Client: The target is a STAS domain protein from Candidatus Nitrosacidococcus, annotated as a sulfate transporter or antisigma-factor antagonist.

Target: MSYKIETTSTKNFKIIGVLTFDTVINAGEEGIDLFEFVNDIRVDLQEVTHIDSAGLVLLISWMRYARLRNKSLQFLNVSEKILALAKVSDLDQIIPFS

Starting binder: SIRERAATLLSQGIDMINDYKIENKDLAAKKEKLLKKLEKIEKLMKNKKLSGKELAEAMEAIAQIMIQGAIIDHKEELLQQ

Co-folded model of the target and the binder:
């Protein structure tokens, strides 16, 4: 299972594929590199097909990264599946879904 | 490998939770308990050759501990508002 991060504009990044224990370390590092010179980060989750607890941790880590550097970050097009997992994990009011 | 991914996630968890600035004494005690749980997982991984299933279970535990850390940090943020 794999992932891809597509830069669709200077501040828009689309995540495609799987955000799980198999992919989140690489996806996390790639995201941080892409976000470095972006102050208003928008991450589109429309094409995330599977996510687990590690995927939620990845979203938290990107939120923390942005907060520590005074950047804004939004997660766009969040699926019902992702919202349900976040709610079961008590993260639905912590993660900034739009 | 799954062993390398587990080790990386563990290191990230320890760093993330350590970096949370928690002033409330009850929340700080909870933060310390989470760090001790990660330390126990670290010792287990260093002292035993875990199976793939055991490594997967460790990675899930690490992820859940990191989620709990984020919740503690959020509660601290609310207290400071």
């Amino acid at each position: 299972m794999s992932y891809k991060i597509e830069t669709t504009s200077t501040k828009n990044f689309k995540i495609i594929g799987v955000l799980t224990f198999d992919t989140v370390i690489n996806a996390g590092e790639e995201g941080i590199d892409l976000f470095e010179f972006v102050n208003d980060i928008r991450v589109d989750l429309q094409e995330v097909t599977h996510i687990d607890s590690a995927g939620l941790v990845l979203l938290i880590s990107w939120m923390r990264y942005a907060r520590l550097r005074n950047k804004s970050l939004q997660f766009l097009n969040v699926s019902e599946k992702i919202l349900a997992l976040a709610k079961v994990s008590d993260l639905d009011q912590i993660i900034p879904f739009s | 490998s799954i062993r390398e991914r587990a080790a990386t996630l563990l290191s990230q968890g320890i760093d993330m939770i350590n970096d949370y600035k928690i002033e409330n004494k009850d929340l700080a005690a909870k933060k310390e308990k989470l760090l001790k749980k990660l330390e126990k997982i670290e010792k287990l991984m260093k002292n035993k050759k875990l199976s793939g299933k055991e490594l997967a279970e460790a990675m899930e535990a690490i992820a859940q501990i990191m989620i709990q850390g984020a919740i503690i940090d959020h509660k601290e943020e609310l207290l400071q508002q």

Where is the site?

Consultant: Mostly on target helices and adjoining loops. It includes hydrophobic F21, I25, V57, I60, L91 and I94, polar S53, and charged D22, R64 and R67. The binder faces it with its first and third helices. Nothing here is measured: structures and outcomes alike are computer predictions.

Client: The opening trial is L9N/E60L. Binder L9 rests on target F21, and binder E60 hydrogen-bonds to target S53. What's the effect on binding?

Consultant: Negative, and strongly so in the prediction. No reliable bound arrangement emerges. Losing either a hydrophobic contact or a hydrogen bond could be responsible.

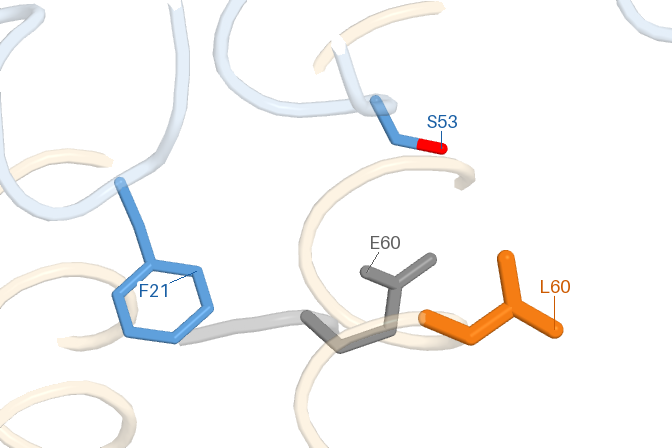
Binder edit E60L near target F21 and S53, with the old side chain gray, the new one orange and target residues blue. Here and below, any dashes link polar atoms that lie close in one sampled model; the description keeps to bonds found in a majority of the models.

Client: Suppose M16L/A63I were introduced. Binder M16 lies against target S61, and binder A63 against target F21 and S53. What would happen?

Consultant: Predicted binding would weaken greatly. The leucine touches target R64 instead, and the isoleucine adds target A54, but binder E60 and Q64 lose their hydrogen bonds to target S53, and binder R5 leaves target I25. The branched isoleucine may wedge the surfaces apart.

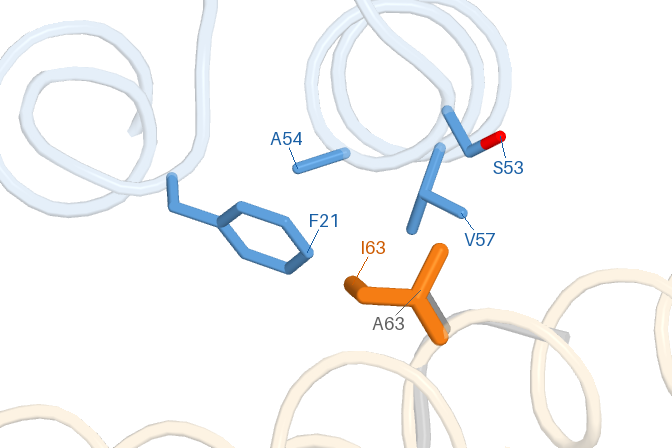
Binder edit A63I with target F21, S53, A54 and V57.

Client: Binder Y20 leans on target R64, and binder H74 on target I94. Is the Y20N/H74R variant going to bind worse?

Consultant: Yes, far worse, by prediction. The asparagine finds no stable partner. The arginine keeps target I94 but brings positive charge near target R67, plausibly causing repulsion. Binder D73 loses its salt bridge to that residue, and binder M16 leaves target S61.

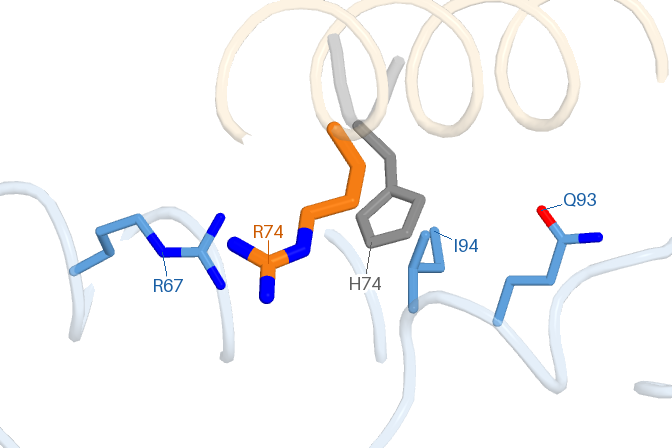
Binder edit H74R with target R67, Q93 and I94.

Client: What's the effect of M16F/A63Q, again replacing the contacts with target S61, F21 and S53?

Consultant: Strongly negative, as modelled. The phenylalanine only grazes target S61, while the glutamine hydrogen-bonds to target S53 and touches A54. Binder R5 and T8 come off target I25, with R5 gaining target F21. Extra bulk at binder position 63 may be shifting the fit, though position 16 changes too.

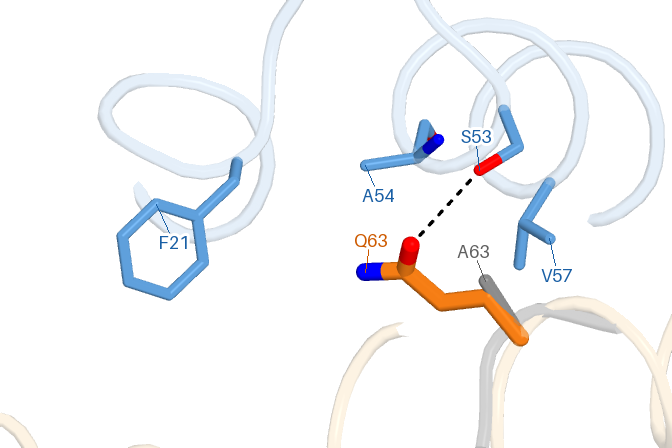
Binder edit A63Q with target F21, S53, A54 and V57.

Client: Suppose we introduce R5E/E60G. Binder R5 touches target I25 and forms a salt bridge with D22; binder E60 bonds to target S53.

Consultant: Binding would be expected to fall sharply. The new glutamate faces target D22 with like charge, the glycine merely brushes target F21, and binder Q64 also loses its bond to target S53. Repulsion and lost hydrogen bonds probably both matter.

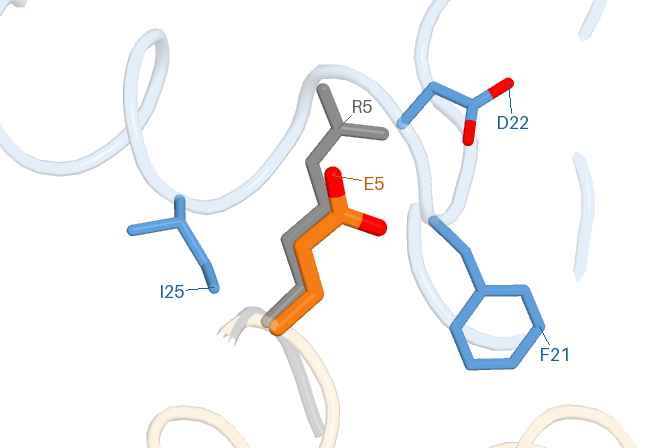
Binder edit R5E with target F21, D22 and I25.

Client: Binder Y20 contacts target R64, and binder I67 sits against target L91. Will Y20W/I67W bind worse?

Consultant: Yes, much worse in the prediction, with no dependable placement on the target. Tryptophan may be too large for the space beside target L91, but this pair cannot separate the edits.

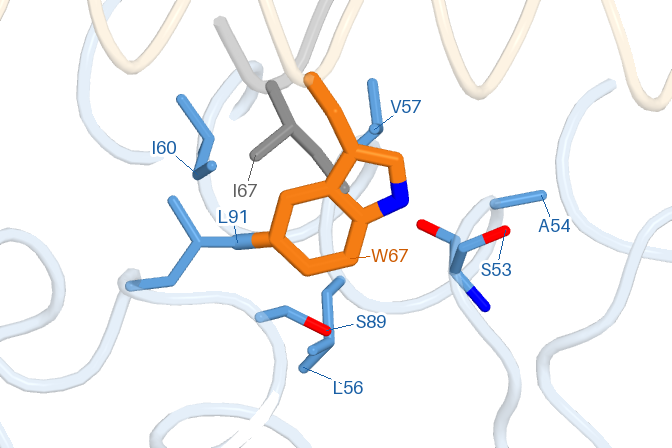
Binder edit I67W with target residues including V57, I60, S89 and L91.

Client: What's the effect of D19G/M45I? Binder D19 makes a salt bridge with target R64, while M45, in the binder's second helix, has no lasting target contact.

Consultant: Positive, the prediction says, so this becomes the current lead. The glycine only skims target R64, and the isoleucine stays off the interface. The salt bridge seems dispensable, but the contacts don't explain the gain.

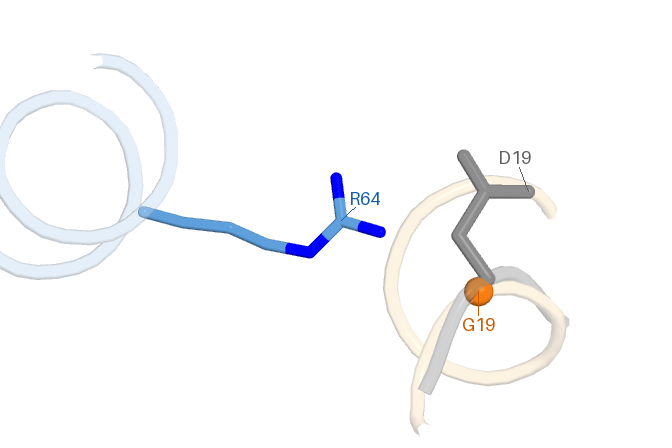
Binder edit D19G with target R64.

Client: Suppose the current lead took G19A/Q64R. Binder G19 is just within reach of target R64, and binder Q64 hydrogen-bonds to target S53.

Consultant: Predicted binding would weaken substantially. The alanine stays as marginal as the glycine, and the arginine hardly reaches target S53. The lost hydrogen bond is a likely cause, although glycine's backbone freedom could also matter.

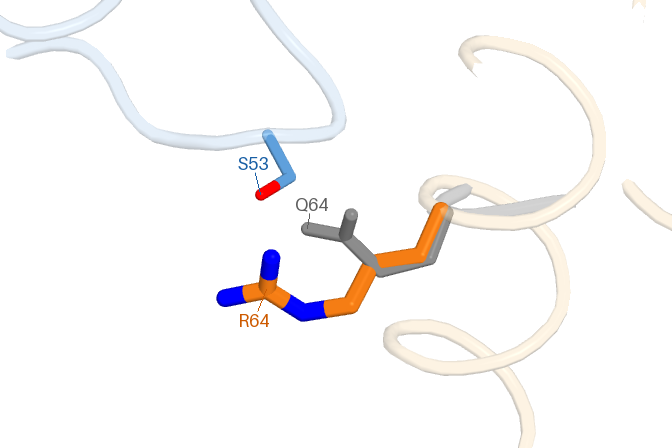
Binder edit Q64R with target S53.

Client: Binder D15 grazes target R64, and binder I67 now nestles against target S89 and L91. Is D15T/I67Y going to bind worse?

Consultant: Yes, far worse as computed, and no convincing complex forms. Both aromatic replacements at binder position 67 accompany this result, suggesting limited room, though neither comes alone.

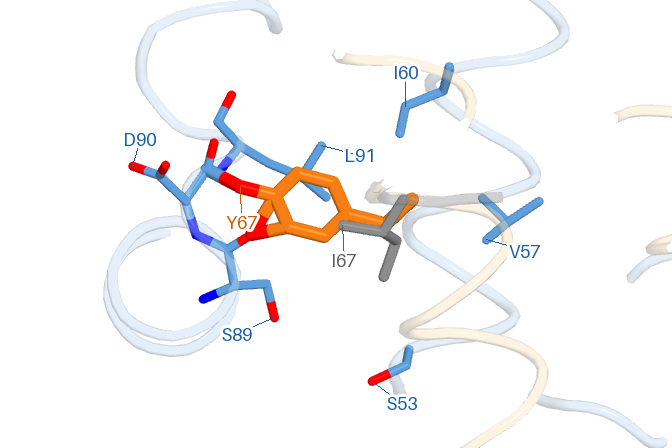
Binder edit I67Y with target residues including V57, I60, S89 and L91.

Client: What's the effect of L9F/Y20Q? Binder L9 touches target F21, and binder Y20 touches target R64.

Consultant: Neutral, by prediction, so the current lead stays. The phenylalanine spreads across target F21, A54 and V57, while the glutamine scarcely meets target R64. Both edits may be tolerated, or a gain may offset a loss.

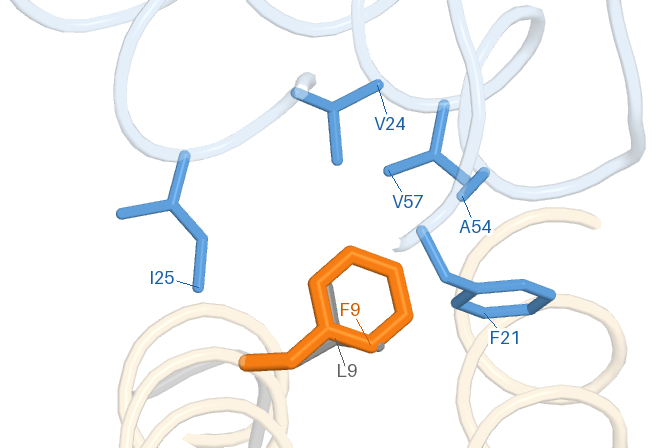
Binder edit L9F with target F21, V24, I25, A54 and V57.

Client: Suppose A56R/E57Q were introduced. Both positions are in the binder's third helix, and neither holds onto the target.

Consultant: Binding would be expected to improve, and both edits join the current lead. The arginine forms a salt bridge with target D22; the glutamine has no regular partner. A more positive binder surface may suit this acidic spot, but neither edit is isolated.

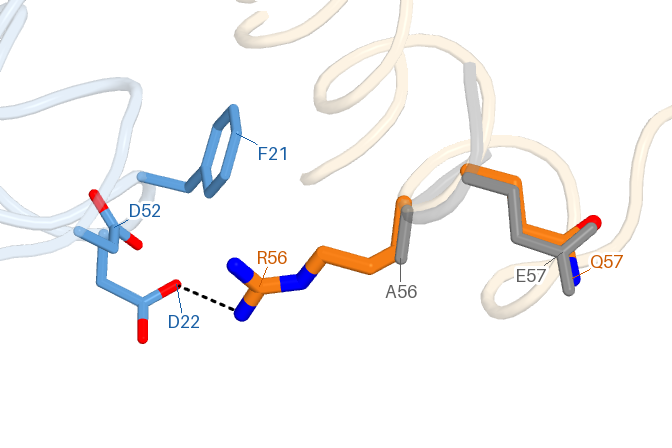
Binder edits A56R/E57Q with target F21, D22 and D52.

Client: Binder N47 is off the interface, and binder M66 lies on target V57. Is N47T/M66Q going to bind worse?

Consultant: No, better in the prediction, making it the current lead. The threonine stays off the interface, and the glutamine still covers target V57. Binder R5 gains packing against target D22, and binder L9 against target I25. The first helix may be settling more snugly, though the contacts don't show why.

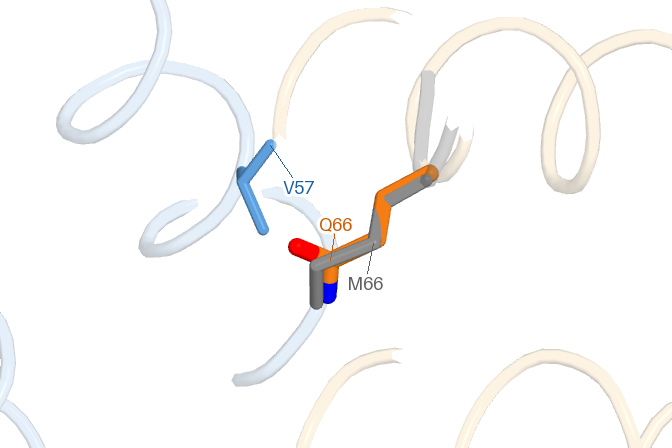
Binder edit M66Q with target V57.

Client: What's the effect of I2V/K48Q, at two binder positions without persistent target contacts?

Consultant: Neutral, as modelled, and the current lead stands. Neither new residue engages the target, which probably explains it. Binder I67 loses its contact with target S89 at no evident cost.

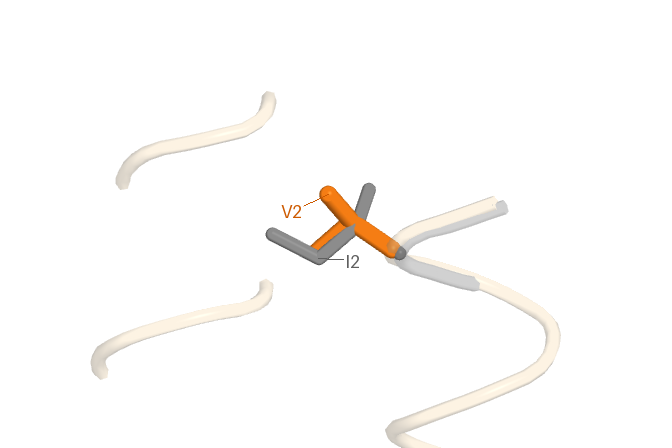
Binder edit I2V, with no target residue near enough to draw.

Client: Suppose we make Y20W/D73E. Binder Y20 rests on target R64, and binder D73 pairs with target R67 in a salt bridge.

Consultant: Little predicted change, so neither is kept. The tryptophan covers target I60 and R64, the glutamate only brushes target R67, and binder G19 loses a backbone hydrogen bond it has by now formed with target R64. Added packing may offset these losses. Tryptophan's acceptance here also points toward I67W as the earlier problem.

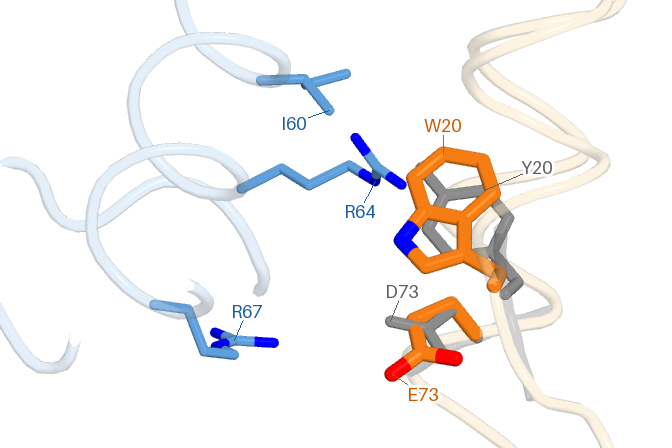
Binder edits Y20W/D73E with target I60, R64 and R67.

Client: Binder K33 has no target partner, and binder R56 bridges to target D22. Will K33N/R56Q bind worse?

Consultant: No, about equally by prediction, leaving the current lead in place. Neither new residue keeps a target contact. The bridge therefore seems optional, and may not explain the gain from A56R/E57Q.

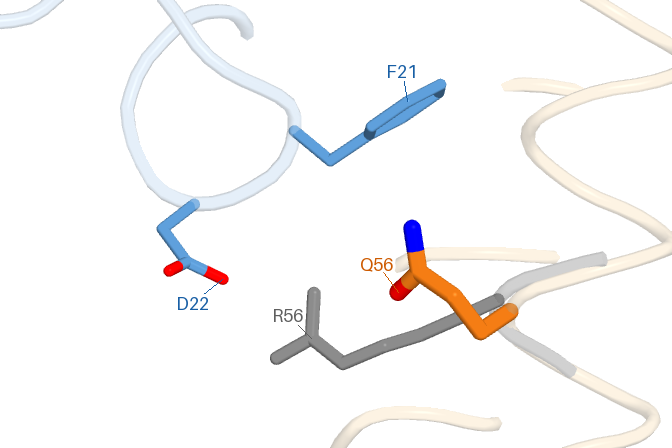
Binder edit R56Q with target F21 and D22.

Client: What's the effect of M59E/A63R? Binder M59 and A63 both press on target F21, and A63 also on target S53.

Consultant: Strongly negative in the prediction, with no trustworthy bound structure. Placing charges against an aromatic ring where hydrophobic side chains sat is probably costly, and arginine may also be too big.

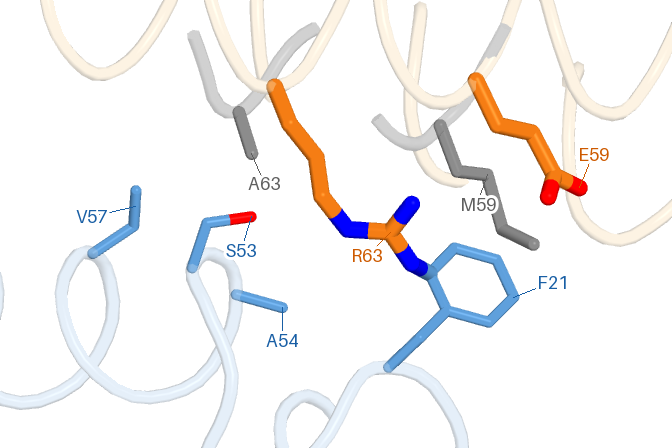
Binder edits M59E/A63R with target F21, S53, A54 and V57.

Client: Which design comes out best overall?

Consultant: The current lead, carrying D19G/M45I/N47T/A56R/E57Q/M66Q. It is predicted to bind far better than the start, with a confidently modelled interface.

Final binder: SIRERAATLLSQGIDMINGYKIENKDLAAKKEKLLKKLEKIEKLIKTKKLSGKELRQAMEAIAQIQIQGAIIDHKEELLQQ

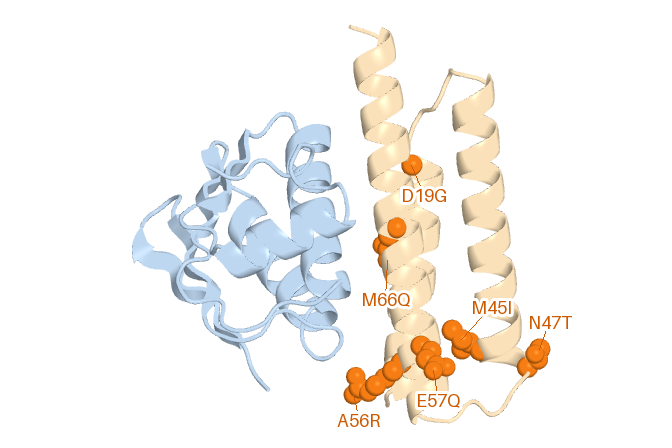
The whole final complex, with the target pale blue, the binder pale orange and side chains that differ from the start as orange spheres.

Client: What does this target want from a binder?

Consultant: The predictions favor hydrophobic cover for target F21 from binder M59 and a leucine or phenylalanine at position 9, with small alanine at 63. They favor binder E60 and Q64 hydrogen-bonding to target S53, and binder R5 pairing with target D22. Binder I67 fits against target L91, with binder A70 on target I60, and binder I71 and H74 on target I94. Binder D73 and E77 complement target R67.

There appears to be latitude at binder positions 20 and 56, glutamine serves at 66, and position 19 needs no acid. Because edits come in pairs, individual roles remain inferences. Still, the predictions argue against larger residues at binder position 63, aromatics at 67, charges against target F21, like charges beside target D22 or R67, and giving up the hydrogen bonds to target S53.